Researcher: The target is a DUF3365 domain-containing protein from Rhodospirillales, with this sequence: MLKGVMTGLLFGCLAASPAMAQDMEALKGEAKNVMMKFGGALKGELKAGMEAGGPVNAIGVCNEKAPAIAAKVSGETGWTVRRTSHKLRNPASAPDALEQKVLQTFLDRIAKGEAAADLAFATVVEENGKKTFRFIKAIPTEELCLNCHGEKLNPEVVAKLDKVYPGDKARGFKPGEMRGVFTLSKPL

The starting minibinder is: SYAELLRDSMEELYAMFQADVRRGLLSRERRREMERLAAAFAEASRRGDEPGMERYWQRFQSALLRPN

This is the structural model for those sequences.
């Protein structure tokens, strides 16, 4: 009699999976996978653009491709993914209130000696009556990024940036310096 | 668990609040209101009052992220 009751309880435990999907560590893992898909696709487009016509050609390619890549990733995963920065190239990428605070926090931690590559932030927020998991990850300036974001820009690159992105602030970065963040969200 | 998610979130939001206090960005009234909300969240958490935790967390977040 008692042994038969224990068997029924084990069967019921499989139906409780939705509550475990809200685990902070599981959500962080999902966010990292989505971020890598998005970032990898953008990096591939950057490399293809550089190979096709150097850094002048690459400037517009990633910005033009980013919305389609983000939409594809969103359709496959249910996450929203984009980039923002404390030094904007594209004004349409302006940070929201949470992102502004996280960017400042990351800058303060870097000023205290932490490496940009080690900085991530994750929290749940409520927006318009909906609960959303937010994941924000610092983007260190890599060698490939210096062609368009560095201190010594080709004059043709400068001319194109000034024409396409009037008021661009996303230049003068050193290797390893934070140039912005990936910012991801998932409805809960 | 959802309660653990709320507690983890509240820790992150509280750290951001403390940074705002250190920067002098909050009025005395707003600082005191936010401290009361954080204390209410902690009390709800001790009681296992998940709806209460959620309400105080929502109010704290709103005060923290309010523009201007």
């Amino acid at each position: 009699m008692l042994k038969g009751v224990m068997t029924g309880l084990l069967f019921g435990c499989l139906a409780a999976s939705p509550a475990m999907a809200q685990d902070m560590e599981a959500l962080k893992g999902e966010a990292k996978n989505v971020m890598m898909k998005f970032g990898g696709a953008l990096k591939g487009e950057l490399k293809a653009g550089m190979e096709a016509g150097g850094p002048v050609n690459a400037i517009g390619v990633c910005n033009e491709k980013a919305p389609a890549i983000a939409a594809k990733v969103s359709g496959e995963t249910g996450w929203t993914v984009r980039r923002t920065s404390h030094k904007l190239r594209n004004p349409a990428s302006a940070p929201d209130a949470l992102e502004q605070k996280v960017l400042q926090t990351f800058l303060d931690r870097i000023a205290k000696g932490e490496a940009a590559a080690d900085l991530a932030f994750a929290t749940v927020v409520e927006e318009n009556g909906k609960k959303t998991f937010r994941f924000i990850k610092a983007i260190p300036t890599e060698e490939l990024c210096l062609n368009c974001h560095g201190e010594k820009l080709n004059p043709e690159v400068v001319a194109k940036l000034d024409k396409v992105y009037p008021g661009d602030k996303a230049r003068g970065f050193k290797p390893g310096e934070m140039r912005g963040v990936f910012t991801l969200s998932k409805p809960l | 668990s959802y309660a653990e998610l709320l507690r983890d979130s509240m820790e992150e939001l509280y750290a951001m609040f403390q940074a705002d206090v250190r920067r002098g960005l909050l009025s005395r009234e707003r600082r005191r209101e936010m401290e009361r909300l954080a204390a209410a969240f902690a009390e709800a958490s001790r009681r296992g009052d998940e709806p209460g935790m959620e309400r105080y967390w929502q109010r704290f977040q709103s005060a923290l992220l309010r523009p201007n």

Modeller: All structures and binding changes here come from a computational model that assesses predicted interfaces, and none is measured.

Researcher: The first candidate is D8Q+E12Q, in the binder's first helix. D8 rests against target M24, and E12 against target F121. What happens?

Modeller: The pair is predicted to be helpful and becomes the template, the design that further mutations build on. Both glutamines keep the same partners. Neutral amides may suit these nonpolar neighbours better than acids do, though neither mutation can be credited alone.

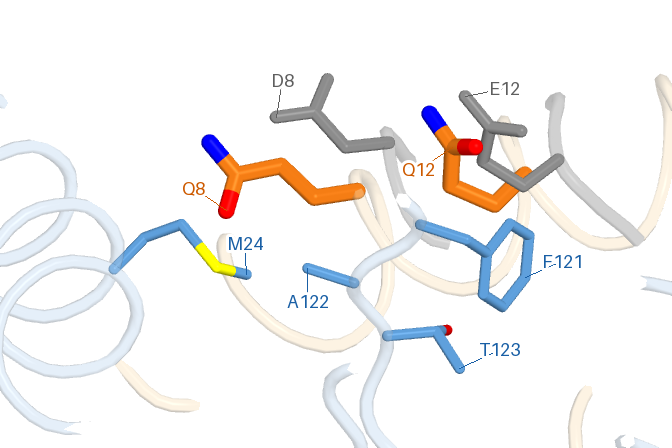
D8Q+E12Q is shown with target M24, F121, A122 and T123, with old side chains in gray, new ones in orange and target residues in blue. In every panel, a dashed line is a polar contact in that particular model; only those that persist from model to model count as bonds in the text.

Researcher: What about E4H? Binder E4, in the same helix, has no lasting contact with the target.

Modeller: It is predicted to be harmless but brings no gain, so the template stays. Histidine finds no regular partner either, which probably explains the tie.

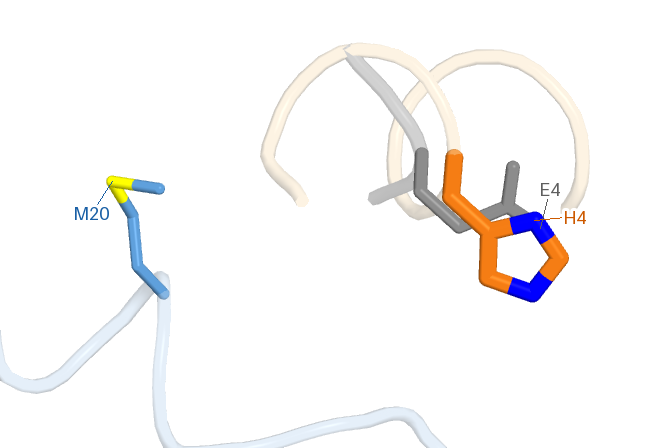
E4H is shown with target M20.

Researcher: In Y2E+S9Q, binder Y2 only grazes target K131, while S9 lies against target V124 and hydrogen-bonds to its backbone and to T123.

Modeller: This candidate is expected to be a weaker binder. E2 brushes target M20, and Q9 keeps the T123 bond but trades V124 for the backbone of A122. Binder Q61 gains a bond to the V124 backbone, yet packing on target M24, L98 and K131 is reduced. The longer glutamine may fit poorly, but Y2E could also contribute.

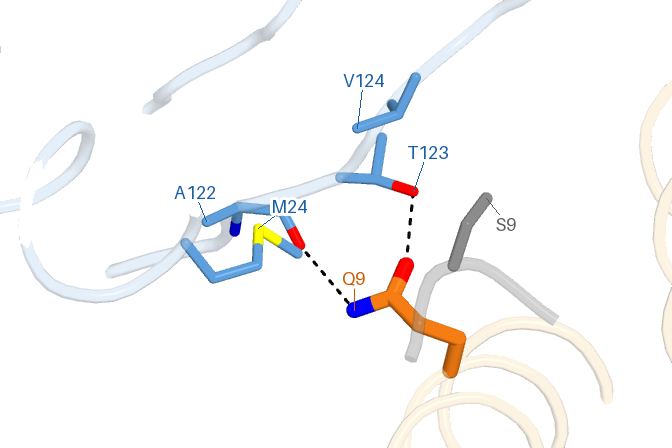
S9Q is shown with target M24, A122, T123 and V124.

Researcher: Further along the first helix, M16 nestles among target L98, K101, V102 and F121. How does M16D fare?

Modeller: It is far inferior by the score, and no reliable bound arrangement emerges. Burying a short, charged side chain in this largely nonpolar patch is probably too costly.

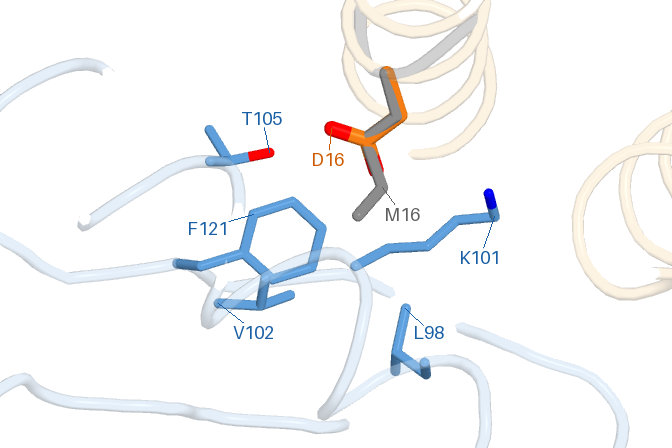
M16D is laid onto the template's pose, among target L98, K101, V102 and F121.

Researcher: E4L+L65Q changes the binder's unengaged E4 along with L65, which sits in the third helix against target A97, L98 and K101.

Modeller: Together they are predicted to be harmful. L4 has no stable partner, and Q65 only skims target L98. Lost hydrophobic packing at 65 is the likelier cause, although that mutation is not isolated.

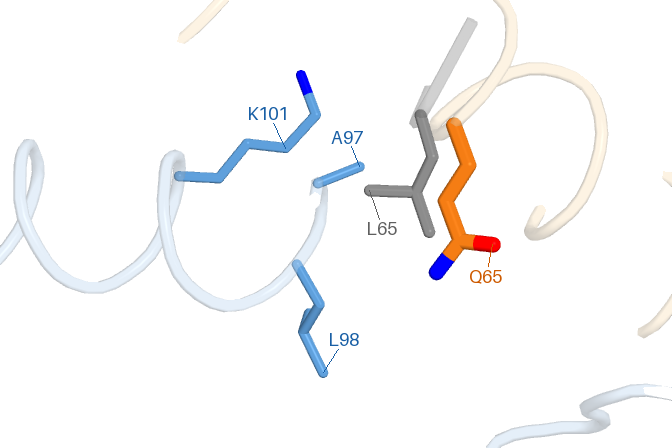
L65Q is shown with target A97, L98 and K101.

Researcher: And S1T? This serine at the binder's tip makes no persistent target contact.

Modeller: Predicted binding is about the same, and the template is kept. Threonine just reaches target Q22, apparently too lightly to matter.

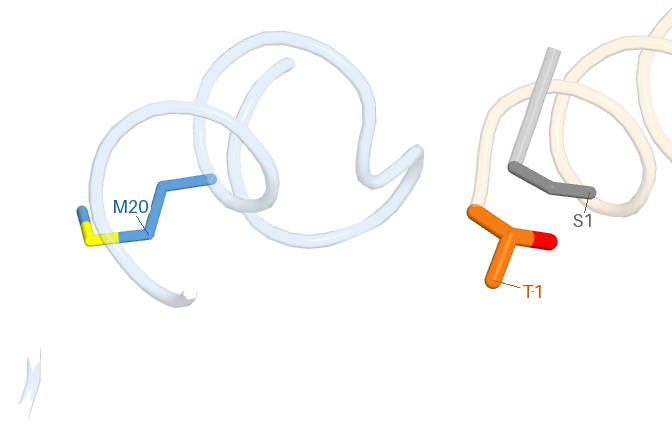
S1T is shown with target M20.

Researcher: S1I+Q58D alters that tip together with Q58, a third-helix residue that leans on target E126 and hydrogen-bonds to it.

Modeller: The candidate is inferior by the score. Binder I1 gains contact with target A19, and the L64 backbone bonds to target K101, but Q61 slips off target V125. D58 loses the hydrogen bond and puts a negative charge beside E126, a repulsion that plausibly outweighs the gains.

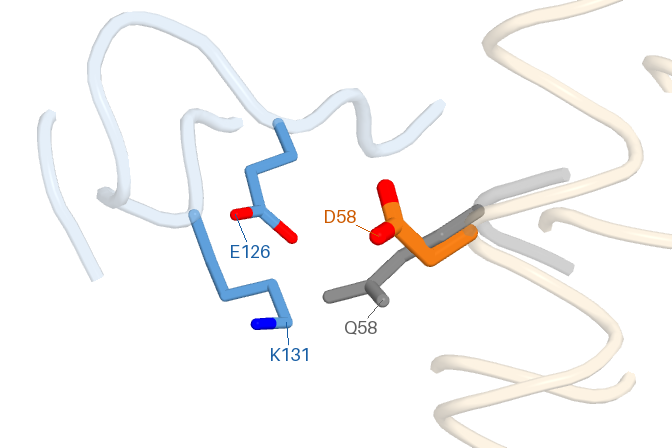
Q58D is shown with target E126 and K131.

Researcher: Binder E54, also in the third helix, forms a salt bridge with target K131 but lies near the like-charged target E126. What does E54I do?

Modeller: It is predicted to be neutral and is not carried forward. Isoleucine only grazes E126. Binder Y2 and S9 gain packing on the target's strand, while M16 loses target L98 and W57 loses K131. Removing an attraction and a repulsion together may roughly cancel out.

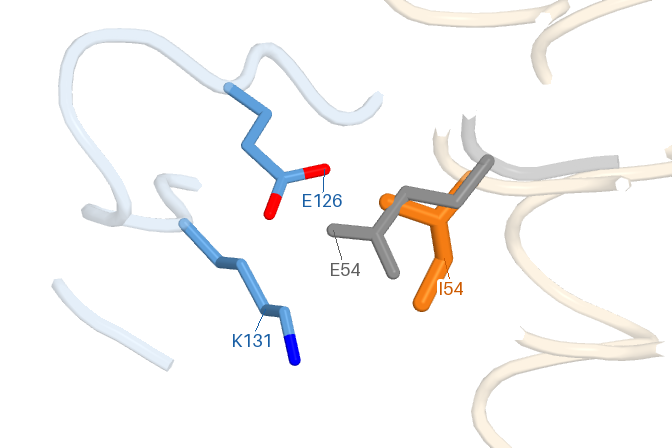
E54I is shown with target E126 and K131.

Researcher: Back in the first helix, L5 touches target M24 and V124, and Q12 touches target F121. How about L5Y+Q12I?

Modeller: A weaker binder is expected. I12 retains F121, while Y5 meets target M24 and A122 and bonds to the backbones of A122 and T123. The binder shifts, gaining contacts through M16 and Q61 but losing the hydrogen bonds of S9 and the packing of Q8. The bulky tyrosine may push the helix out of place, though Q12I could share responsibility.

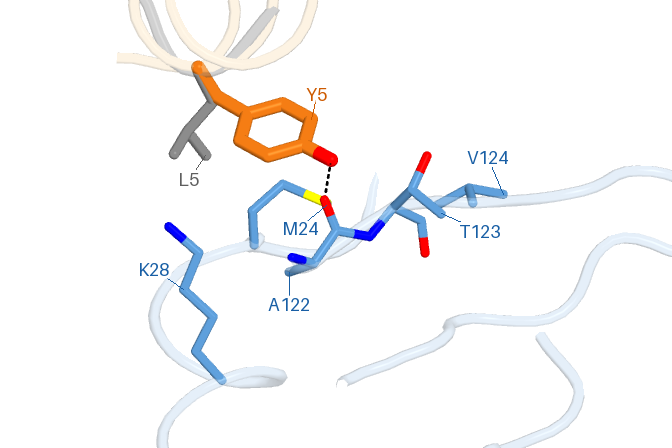
L5Y is shown with target M24, A122, T123 and V124, with the old binder laid onto the new pose.

Researcher: S1D+Q58E again changes the binder's free tip and the glutamine that bonds to target E126.

Modeller: This combination is predicted to be harmful. D1 stays unengaged. E58 still touches E126 and gains a salt bridge to target K131, but the hydrogen bond gives way to adjacent negative charges. Both candidates with an acid at 58 fall behind, which suggests repulsion, although each also changes position 1.

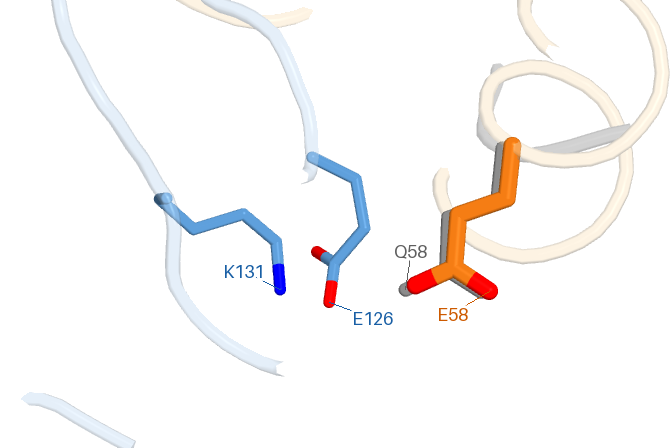
Q58E is shown with target E126 and K131.

Researcher: What of S1A+M16Q? Binder S1 has no regular partner, and M16 sits against target L98, K101, V102 and F121.

Modeller: It is expected to be a much weaker binder and cannot be placed on the target with confidence. Given the M16D result, M16Q is the likely cause, suggesting that even an uncharged polar group suits this patch badly.

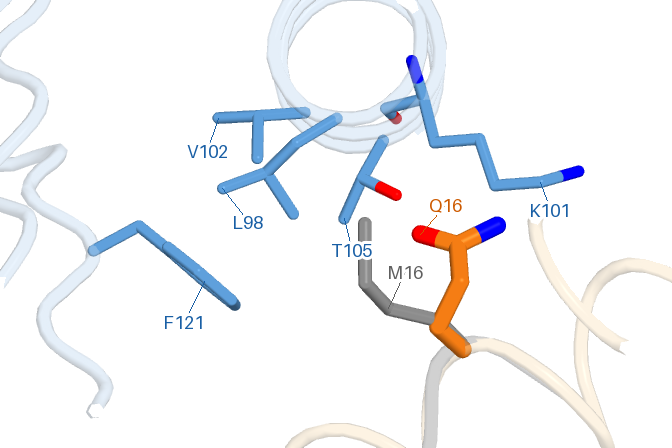
M16Q is laid onto the template's pose, among target L98, K101, V102 and F121.

Researcher: M16L replaces the same methionine, in the same patch, with leucine.

Modeller: That is far superior by the score, and the template now carries D8Q+E12Q+M16L. Leucine contacts target K101, V102 and F121, though no longer L98. The contacts alone do not explain so large a gain. Perhaps a branched, less flexible hydrophobic side chain fits more snugly and gives up less freedom on binding.

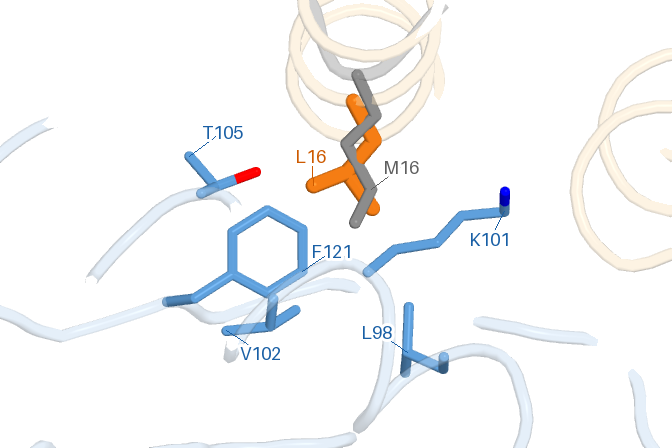
M16L is shown with target L98, K101, V102 and F121.

Researcher: On this template, binder Q58 still touches target E126 and hydrogen-bonds to it. What follows from Q58H?

Modeller: The mutation is predicted to be harmless, without displacing the template. Histidine stays against E126 but lacks the hydrogen bond. That bond therefore seems dispensable, which supports charge as the trouble with the acids at 58.

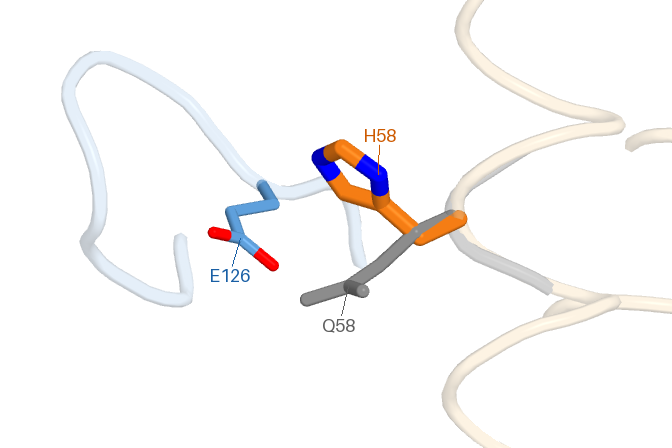
Q58H is shown with target E126.

Researcher: And Q61K? In the binder's third helix, Q61 rests on target V125 and bonds to the E126 backbone.

Modeller: It comes out inferior by the score. Lysine keeps both interactions, while binder L5 gains target L27 and binder W57 loses target K131. These contacts give no clear explanation, though a charge may be costly in a partly enclosed spot.

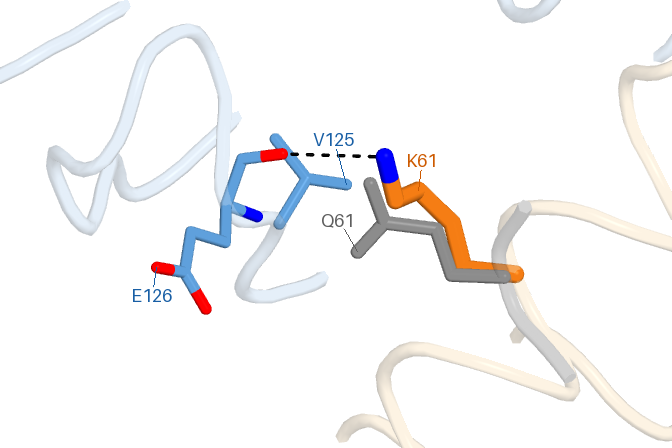
Q61K is shown with target V125 and E126.

Researcher: D20, in the binder's first helix, makes a salt bridge with target K101. How does D20N compare?

Modeller: It is expected to bind more weakly. Asparagine still touches K101 and hydrogen-bonds to it, but the charge pairing is gone. Since the side chains are similar in size, the negative charge is probably what matters.

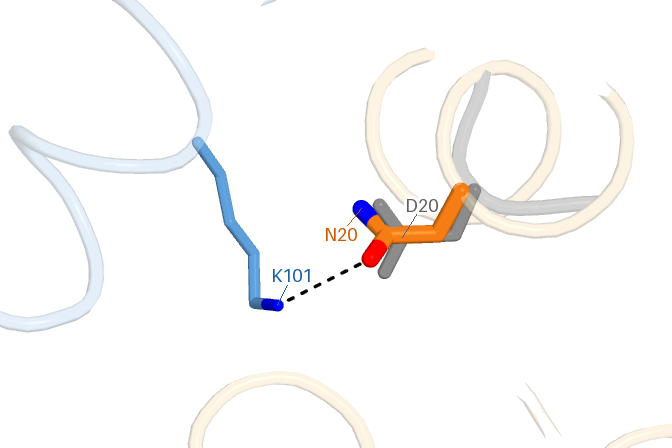
D20N is shown with target K101, with the old binder laid onto the new pose.

Researcher: L65M changes the binder leucine that covers target A97, L98 and K101.

Modeller: The two are level by the score, so leucine stays. Methionine covers the same residues. Set beside the candidate containing L65Q, this suggests that the position needs nonpolar bulk more than one exact shape.

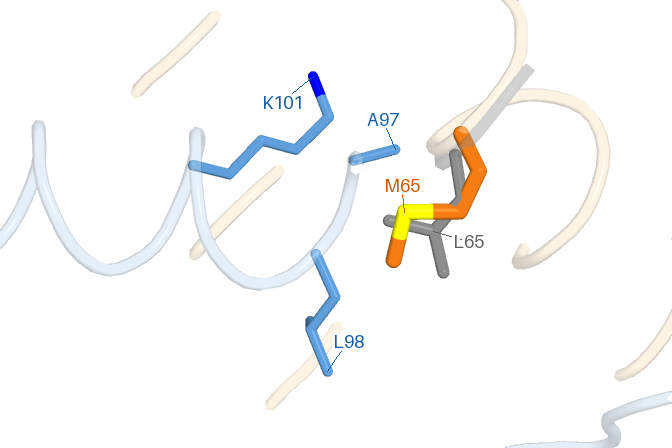
L65M is shown with target A97, L98 and K101.

Researcher: In L16K+L64M, binder L16 contacts target K101, V102 and F121. Third-helix L64 also lies against K101 and bonds to it through its own backbone.

Modeller: The pair is predicted to be very harmful, leaving no trustworthy picture of the complex. Lysine at 16 would put a positive charge in the nonpolar patch, next to target K101. That fits the other polar replacements there, while the separate effect of L64M is unknown.

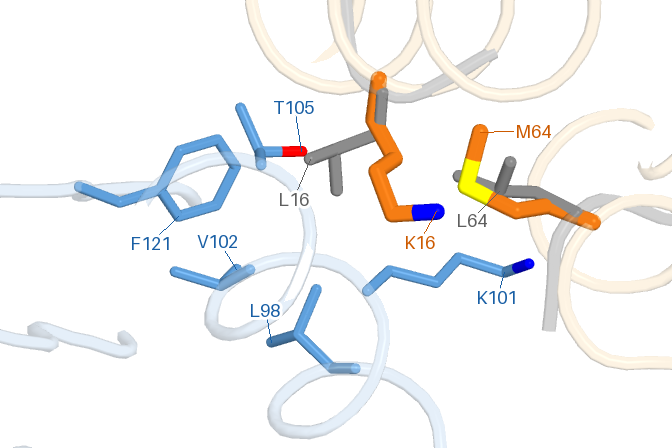
L16K+L64M is laid onto the template's pose, with target L98, K101, V102 and F121.

Researcher: What about L5I? In this template, binder L5 rests against target V124.

Modeller: No real change in binding is predicted, and the template stands. Isoleucine keeps the V124 contact, so either of these similarly sized hydrophobic residues seems to serve.

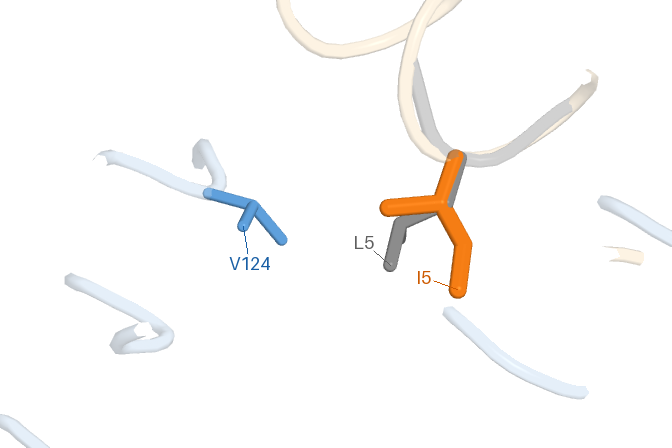
L5I is shown with target V124, with the old binder laid onto the new pose.

Researcher: Which design is best overall?

Modeller: The one carrying D8Q+E12Q+M16L, which has a confidently predicted interface and is expected to be a much stronger binder than the starting design: SYAELLRQSMEQLYALFQADVRRGLLSRERRREMERLAAAFAEASRRGDEPGMERYWQRFQSALLRPN

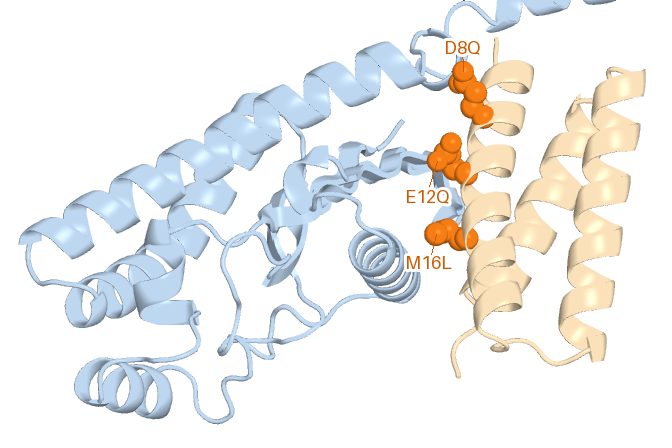
The whole final complex is shown with the target in pale blue, the binder in pale orange and the side chains of D8Q+E12Q+M16L as orange spheres.

Researcher: So what does this target want from a binder?

Modeller: Above all, the predictions favor a hydrophobic residue at binder position 16, leucine over methionine, against target K101, V102 and F121. Nearby, they favor leucine or methionine at 65 and a negative charge at 20 to pair with target K101. Along the target's strand, they prefer leucine or isoleucine at binder position 5, the neutral pair Q8 and Q12, and probably a small hydrogen-bonding serine at 9. Glutamine does better than lysine at 61, and glutamine or histidine serves at 58.

Binder W57 spans target V124, V125, E126 and K131, and binder R23 pairs with target D108, but neither is varied, so their importance is inferred from contacts alone. Binder positions 1, 4 and 54 tolerate the single mutations tried.

The predictions argue most strongly against polar or charged residues at binder position 16. With less certainty, because the mutations come in pairs, they also disfavor an acid at 58 beside target E126, a polar residue at 65, and added bulk at 5 or 9.